Interviewer: The target is S-adenosylmethionine decarboxylase, from metagenomes.

Target sequence: MAYWGYHLIIDASQCIPPKIRCSKNITNFTKALVKKIDMVPYGEPQVHHFGSGNKAGYSLVQLIETSNICGHFVEETNDMYLDVFSCKPFNPSDVEDMVRMYFLPIKTNHIFLNRQAPRSYFENEKQTPKLQLK

Starting minibinder sequence: QAEIRRILRRLAFAVRESLELIAEILENPGPDSEKEIEEIIEHLIRHIAVALEEIEEALRGERHGHHDQ

Computed backbone of the complex, before any changes:
């Protein structure tokens, strides 16, 4: 059974400060990640410094032809939060490896979600299982 | 053994990258160089501490609670 999309969420703690606070490193990471997971970038990575106080840091958006990559890099804690959402399958461990390589986090945690829009009761009846095997 | 080898490879990478960053800062010093080097050293100490914890857990081979298969 196929889903419409695949969503990896990575939380990484206590990254090495010079790398997580560097827009050039975040840009290079994004370009390398897109290549590593065999995606096609749509435009350049958007890396901008946002916020104030304990929420200050860089934010990343990279459109890809199959959806997007988003990230937040928090200066107070050196924590980062990354989303890779794509309708094209990808290897989640490749993404985690790239995070470790570019940011040297102390710990990582991840959640992987299959994404599929729900259907109404009427639509679900019309979409009963396509094939029933004995 | 494979798990300990993996932990050591990750630690070795972190040490190499940390020393390279320190060297770059020393070659191009700026007003924040001392603070940056201190932060890299503190980060490296944390990497070492966590690696030692992971090695100890691997040597015990124990399962606690529900999270390890």
């Amino acid at each position: 059974m196929a889903y419409w999309g695949y969503h990896l969420i990575i939380d990484a703690s206590q990254c090495i400060p010079p790398k997580i606070r560097c827009s050039k490193n975040i840009t290079n990471f994004t370009k390398a990640l897109v290549k590593k997971i065999d995606m096609v970038p749509y435009g350049e990575p958007q890396v901008h410094h946002f916020g104030s106080g304990n929420k200050a840091g860089y934010s990343l958006v990279q459109l890809i032809e199959t959806s997007n990559i988003c990230g937040h890099f928090v200066e107070e804690t050196n924590d980062m939060y990354l989303d890779v959402f794509s309708c094209k399958p990808f290897n989640p461990s490749d993404v985690e490896d790239m995070v470790r390589m570019y940011f040297l986090p102390i710990k990582t945690n991840h959640i992987f979600l299959n994404r599929q829009a729900p259907r109404s009761y009427f639509e679900n009846e019309k979409q009963t299982p396509k094939l029933q095997l004995k | 053994q494979a798990e300990i080898r993996r932990i050591l490879r990750r630690l070795a990478f972190a040490v190499r990258e940390s020393l390279e960053l320190i060297a770059e800062i020393l070659e191009n010093p700026g007003p924040d160089s001392e603070k940056e080097i201190e932060e890299i050293i503190e980060h490296l100490i944390r990497h070492i501490a966590v690696a030692l914890e992971e090695i100890e857990e691997a040597l015990r081979g124990e399962r606690h609670g529900h999270h390890d298969q």

Designer: All structures and outcomes here are computed predictions, not measurements.

Interviewer: The first design gives the binder valine in place of Phe13, phenylalanine in place of Glu39, and methionine in place of both His43 and Arg46. Does that reduce predicted affinity?

Designer: Yes, sharply, and no reliable pose emerges. In the starting design, our baseline, His43 hydrogen-bonds to the target's backbone at Gln14, Ile16 and Leu104. Arg46 bonds to target Gln14, Glu39 pairs with target Arg21, and Phe13 rests on target Met101 and Leu104. Losing so much polar anchoring may explain it, but no single substitution can be blamed.

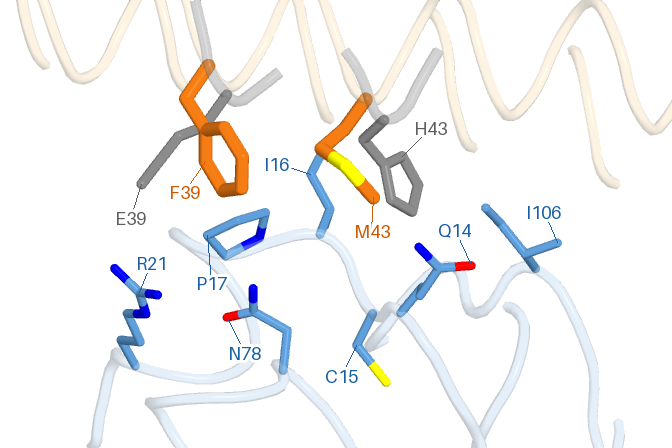
Methionine in place of His43 and phenylalanine in place of Glu39 near target Gln14, Ile16 and Arg21, with old side chains gray, new ones orange and target residues blue. The close-ups each come from a single predicted structure, whose polar contacts are dashed; the discussion ignores those that don't recur across predictions.

Interviewer: Keep, cut or indifferent: leucine in place of both Ala14 and Ile40, methionine in place of Leu21, and asparagine in place of His43?

Designer: Cut; modelled binding is far worse, without a trustworthy pose. In the baseline, Leu21 and Ile40 both lean on target Ile16, and Ala14 only grazes target Leu104. Asparagine may be too short to reach His43's partners, though the reshaped hydrophobic side chains could also be responsible.

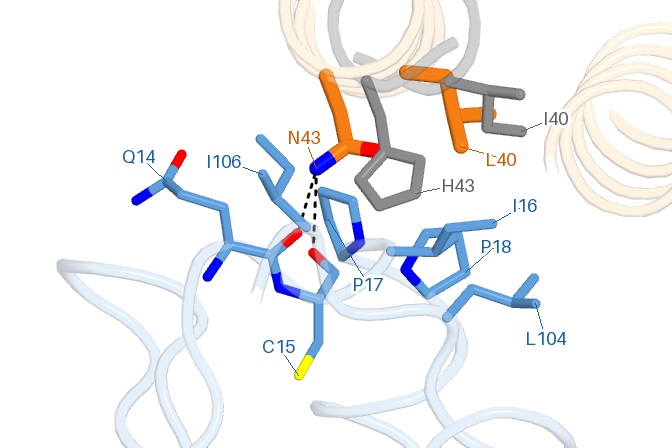
Asparagine in place of His43 and leucine in place of Ile40, near target Ile16, Pro18 and Leu104.

Interviewer: With asparagine in place of Asp68, is the binder predicted to bind more or less avidly than the baseline?

Designer: About equally. Position 68, near the binder's C-terminus, makes no lasting target contact with either residue, so its charge seems unimportant.

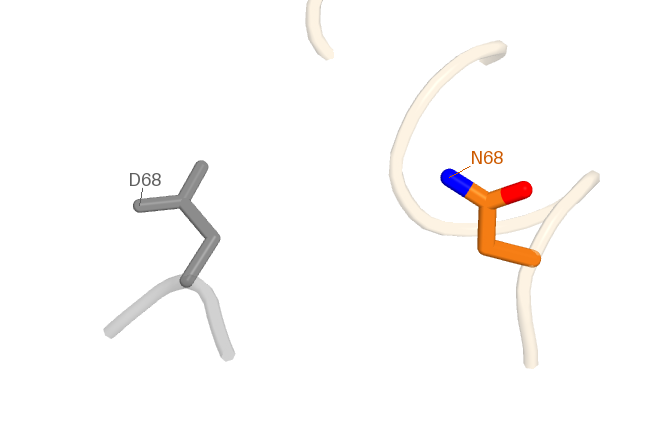
Asparagine in place of Asp68, with the old binder overlaid on the new pose and no target residue close enough to draw.

Interviewer: True or false: leucine in place of Glu39 would outperform the baseline.

Designer: False, they roughly tie in the predictions. On the binder's second helix, leucine still touches target Pro17 but gives up the salt bridge to target Arg21. That charge pair appears dispensable, and the baseline stays.

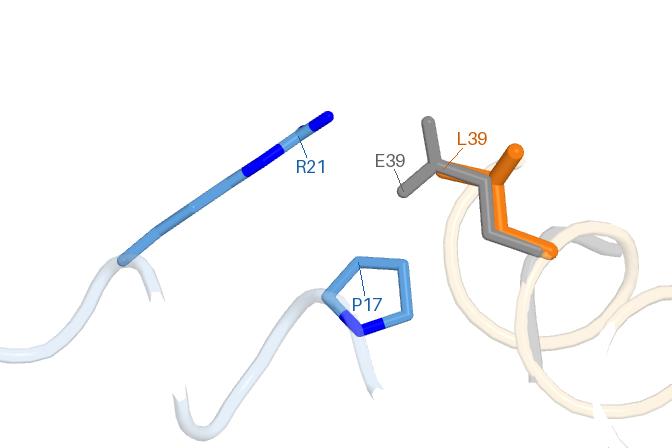
Leucine in place of Glu39, beside target Pro17 and Arg21.

Interviewer: Evaluate aspartate in place of Arg10, arginine in place of Leu21, lysine in place of Glu39 and valine in place of Ile40.

Designer: Predicted affinity drops steeply, and the pose is unresolved. Aspartate could relieve the like-charge pairing of binder Arg10 with target Arg100. But the new arginine replaces a leucine lying against target Lys19, and the lysine replaces the partner of target Arg21. Repulsion there is plausible, though unproven.

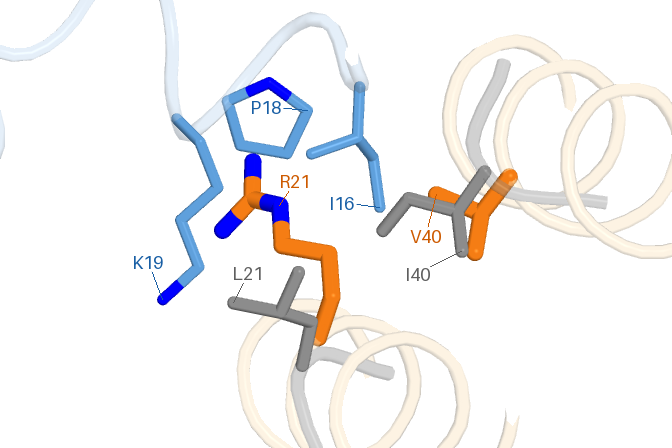
Arginine in place of Leu21 and valine in place of Ile40, near target Ile16, Pro18 and Lys19.

Interviewer: Is weaker binding predicted with lysine in place of Arg10, leucine in place of Ala14, arginine in place of Glu39 and serine in place of Ile40?

Designer: Yes, much weaker binding is predicted, with no dependable pose. Serine removes the hydrophobic bulk that meets target Ile16 and Pro18, while arginine would bring positive charge toward target Arg21. Either could hurt, as could crowding at binder position 14.

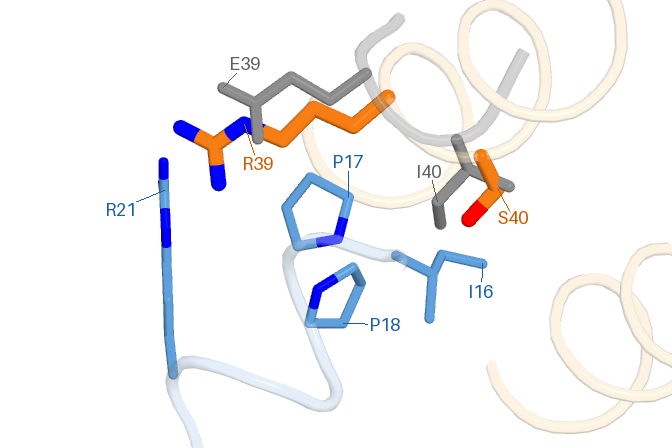
Arginine in place of Glu39 and serine in place of Ile40, near target Ile16, Pro18 and Arg21.

Interviewer: Does tyrosine in place of Arg10 reduce predicted affinity?

Designer: No, it raises it, and this becomes the baseline. Arg10, on the binder's first helix, presses against the similarly charged target Arg100. Tyrosine keeps that contact without the charge, reaches target Leu104 and hydrogen-bonds to the backbone of target Pro105. Those gains apparently outweigh binder Ile40 slipping off target Ile16.

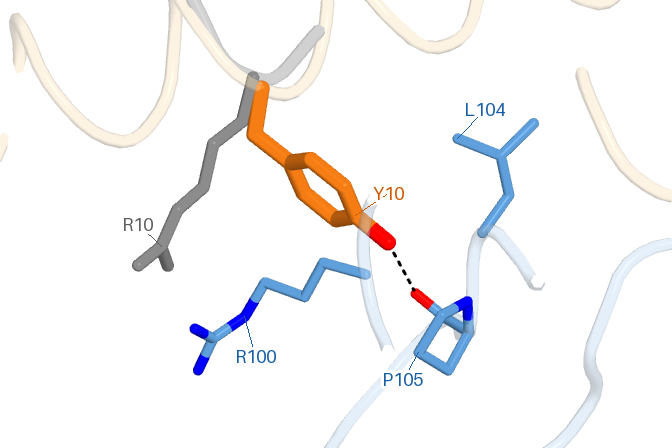
Tyrosine in place of Arg10, with target Arg100, Leu104 and Pro105.

Interviewer: Give me a call on tryptophan in place of Phe13, glutamine in place of Glu17, leucine in place of Val50 and asparagine in place of Glu54.

Designer: Indifferent; computed binding is essentially flat, so none carries forward. Tryptophan retains Phe13's packing and adds a hydrogen bond to the backbone of target Met101. Glutamine stays on target Leu104, leucine extends from target Ile106 to Lys107, and position 54 remains unengaged. The contacts don't explain why these additions bring no gain.

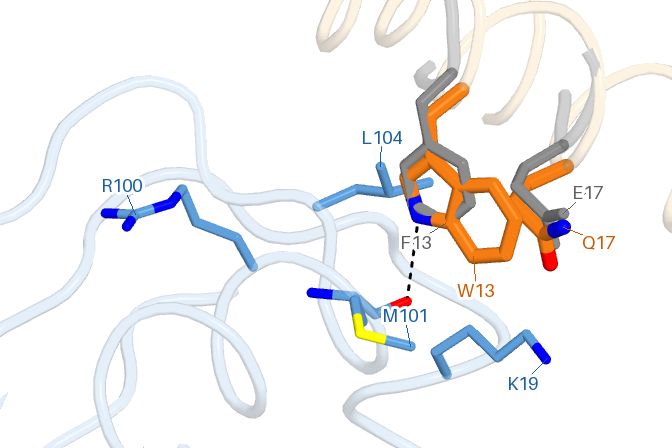
Tryptophan in place of Phe13 and glutamine in place of Glu17, near target Met101 and Leu104.

Interviewer: Is modelled binding more or less avid with glutamate in place of Arg5?

Designer: About equally avid. Neither side chain, early in the binder's first helix, holds a contact with the target, which probably explains why even reversing the charge matters little.

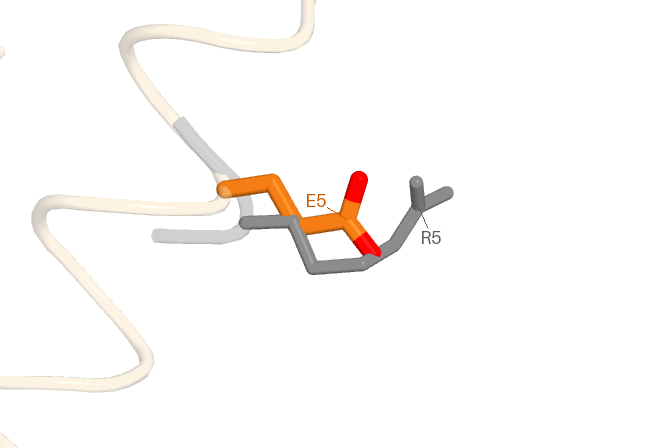
Glutamate in place of Arg5, with no target residue close enough to draw.

Interviewer: True or false: tyrosine in place of Phe13, valine in place of Ala14, methionine in place of Glu36 and asparagine in place of Asp68 would together beat the baseline.

Designer: True, binding is predicted to improve, and all four enter the baseline. Tyr13 keeps its ring on target Met101 and Leu104 while bonding to Met101's backbone. Val14 settles against Leu104, and Met36 reaches target Pro18, where glutamate had no stable contact. Binder Ile40 regains target Ile16, and binder His47 gains a bond to the backbone of target Pro105. Fuller hydrophobic coverage may be the reason, but the credit can't be divided. Asn68, neutral earlier and still out of contact, probably contributes little.

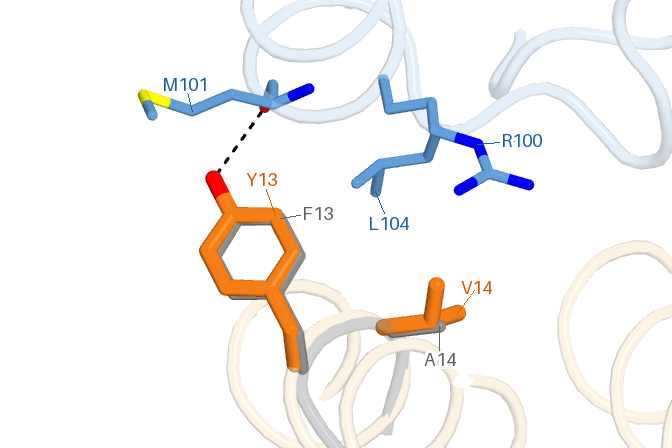
Tyrosine in place of Phe13 and valine in place of Ala14, near target Met101 and Leu104.

Interviewer: Evaluate serine in place of Tyr13, glutamine in place of Met36, histidine in place of Glu39 and valine in place of Ile40.

Designer: Predicted affinity decreases. Serine loses the hold on target Met101 and Leu104, and glutamine lets go of target Pro18. Histidine keeps target Pro17 without the salt bridge, and valine preserves Ile40's contacts. Since the salt bridge seemed expendable earlier, I suspect the lost packing.

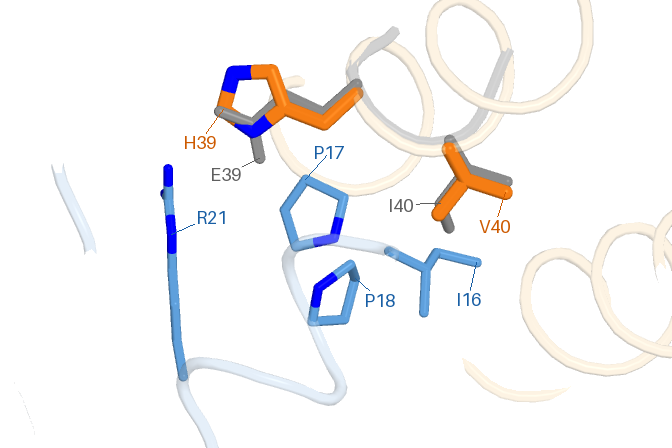
Valine in place of Ile40 and histidine in place of Glu39, near target Ile16, Pro17, Pro18 and Arg21.

Interviewer: Is weaker binding expected with lysine in place of Arg46?

Designer: No, comparable binding is expected, and arginine stays. Both hydrogen-bond to target Gln14 and lie against it and target Ile106. A long chain ending in a donor seems sufficient.

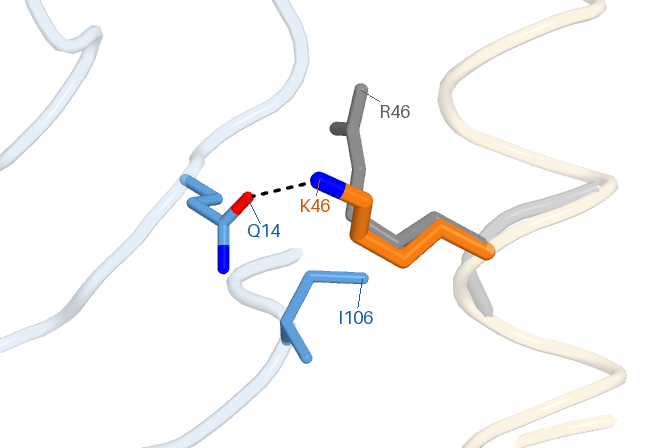
Lysine in place of Arg46, beside target Gln14 and Ile106.

Interviewer: Does tyrosine in place of His43 reduce predicted affinity?

Designer: No, it leaves it about as is. Tyrosine keeps the bond to target Leu104's backbone, drops those to Gln14 and Ile16, and spreads across target Cys15, Ile16 and Pro17. Binder Glu39, Ile40 and His47 each lose some contact. The larger ring may compensate for those losses, but the baseline keeps histidine.

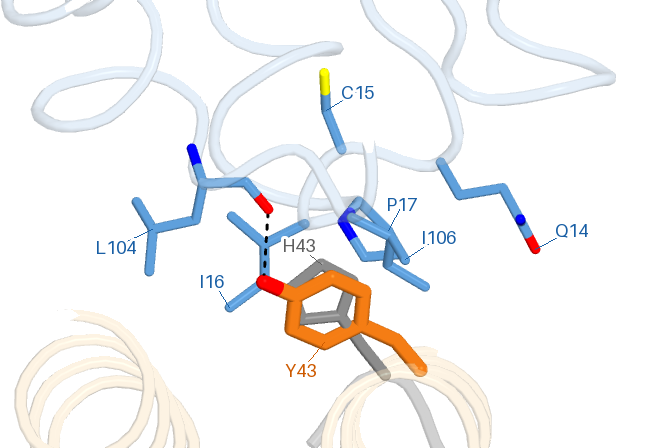
Tyrosine in place of His43, among target Cys15, Ile16, Pro17 and Leu104.

Interviewer: Keep, cut or indifferent: aspartate in place of Tyr13, methionine in place of Ile40, lysine in place of Arg46 and glutamine in place of Glu54?

Designer: Cut; computed binding worsens. Aspartate, short and charged, leaves target Met101 and Leu104. Methionine holds target Pro18 but not Ile16, and glutamine forfeits the salt bridge that Glu54 makes with target Lys107 in this baseline. Lysine still bonds to target Gln14 but loses its packing. It is tolerated alone, so the other substitutions, or the combination, seem likelier causes.

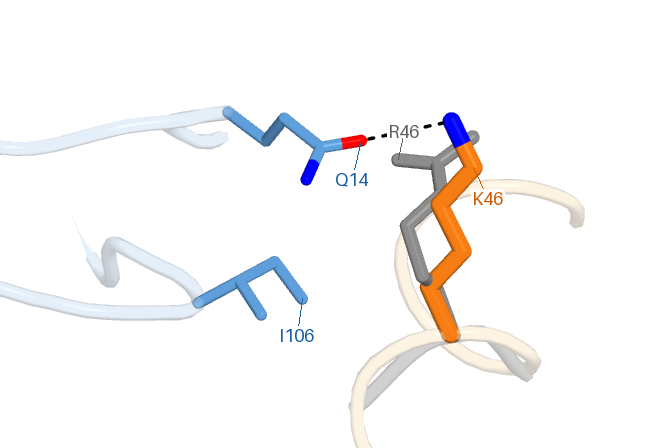
Lysine in place of Arg46, near target Gln14 and Ile106.

Interviewer: Is predicted binding more or less avid with leucine in place of Tyr13, tryptophan in place of Glu39, histidine in place of Arg46 and valine in place of His47?

Designer: Far less avid. All four still touch the target, but polar links vanish: from Tyr13 to Met101's backbone, Glu39 to Arg21, Arg46 to Gln14, and His47 to the backbone of Leu104 and Pro105. Binder His43 also loses its bond to target Ile16. I infer that packing alone cannot replace this network.

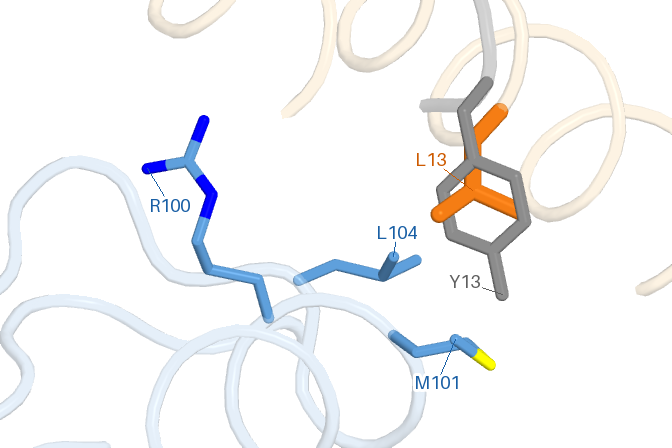
Leucine in place of Tyr13, near target Arg100, Met101 and Leu104.

Interviewer: True or false: methionine in place of Arg6 would outperform the baseline.

Designer: False, the predictions are about level. Methionine removes a positive charge near target Arg100 but forms no steady contact of its own. Any repulsion there seems minor, and Arg6 stays.

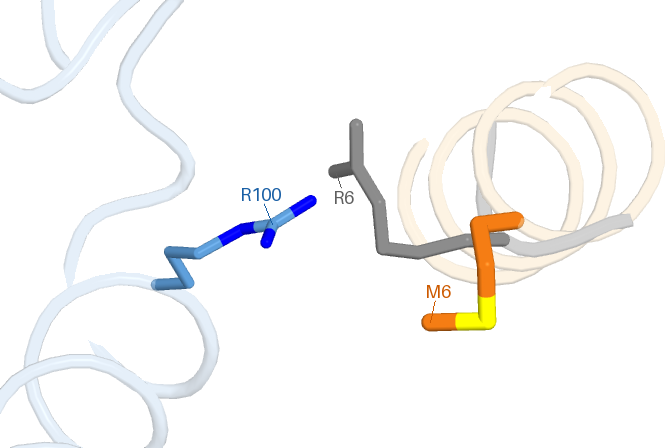
Methionine in place of Arg6, near target Arg100.

Interviewer: Which design is best overall?

Designer: The one carrying Tyr10, Tyr13, Val14, Met36 and Asn68. Its modelled interface is confident, and its predicted binding is far better than the starting design's.

Final sequence: QAEIRRILRYLAYVVRESLELIAEILENPGPDSEKMIEEIIEHLIRHIAVALEEIEEALRGERHGHHNQ

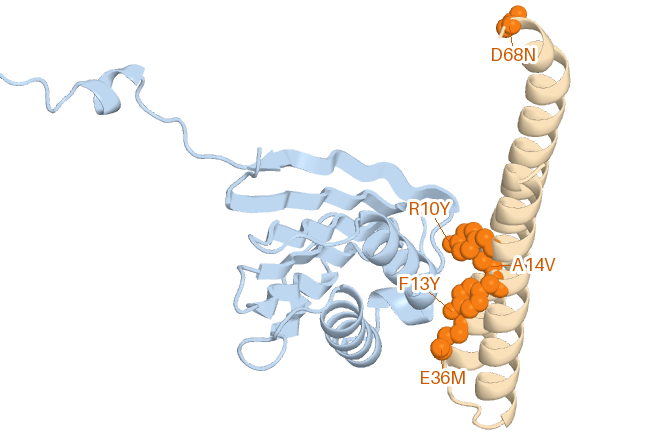
The final complex, with the target pale blue, the binder pale orange and side chains that differ from the start as orange spheres.

Interviewer: What does this target want from a binder?

Designer: The predictions favor hydrophobic cover on two neighboring target loops, around Ile16 and Leu104, combined with hydrogen bonds to their backbone. On the binder's first helix, that means tyrosine at 10, the only substitution to help by itself, an aromatic ring at 13, and hydrophobic residues such as Val14 and Leu21. On the second, they favor Met36 and Ile40 against target Pro18, histidine or tyrosine at 43, arginine or lysine at 46, and His47 and Val50 against target Ile106. Binder positions 5, 6 and 68 look permissive, and 39 accepts leucine.

The predictions disfavor small polar residues at binder position 13, positive charges facing target Lys19 and Arg21, and stripping several hydrogen bonds at once. Those cautions come from combined substitutions, so each culprit remains an inference.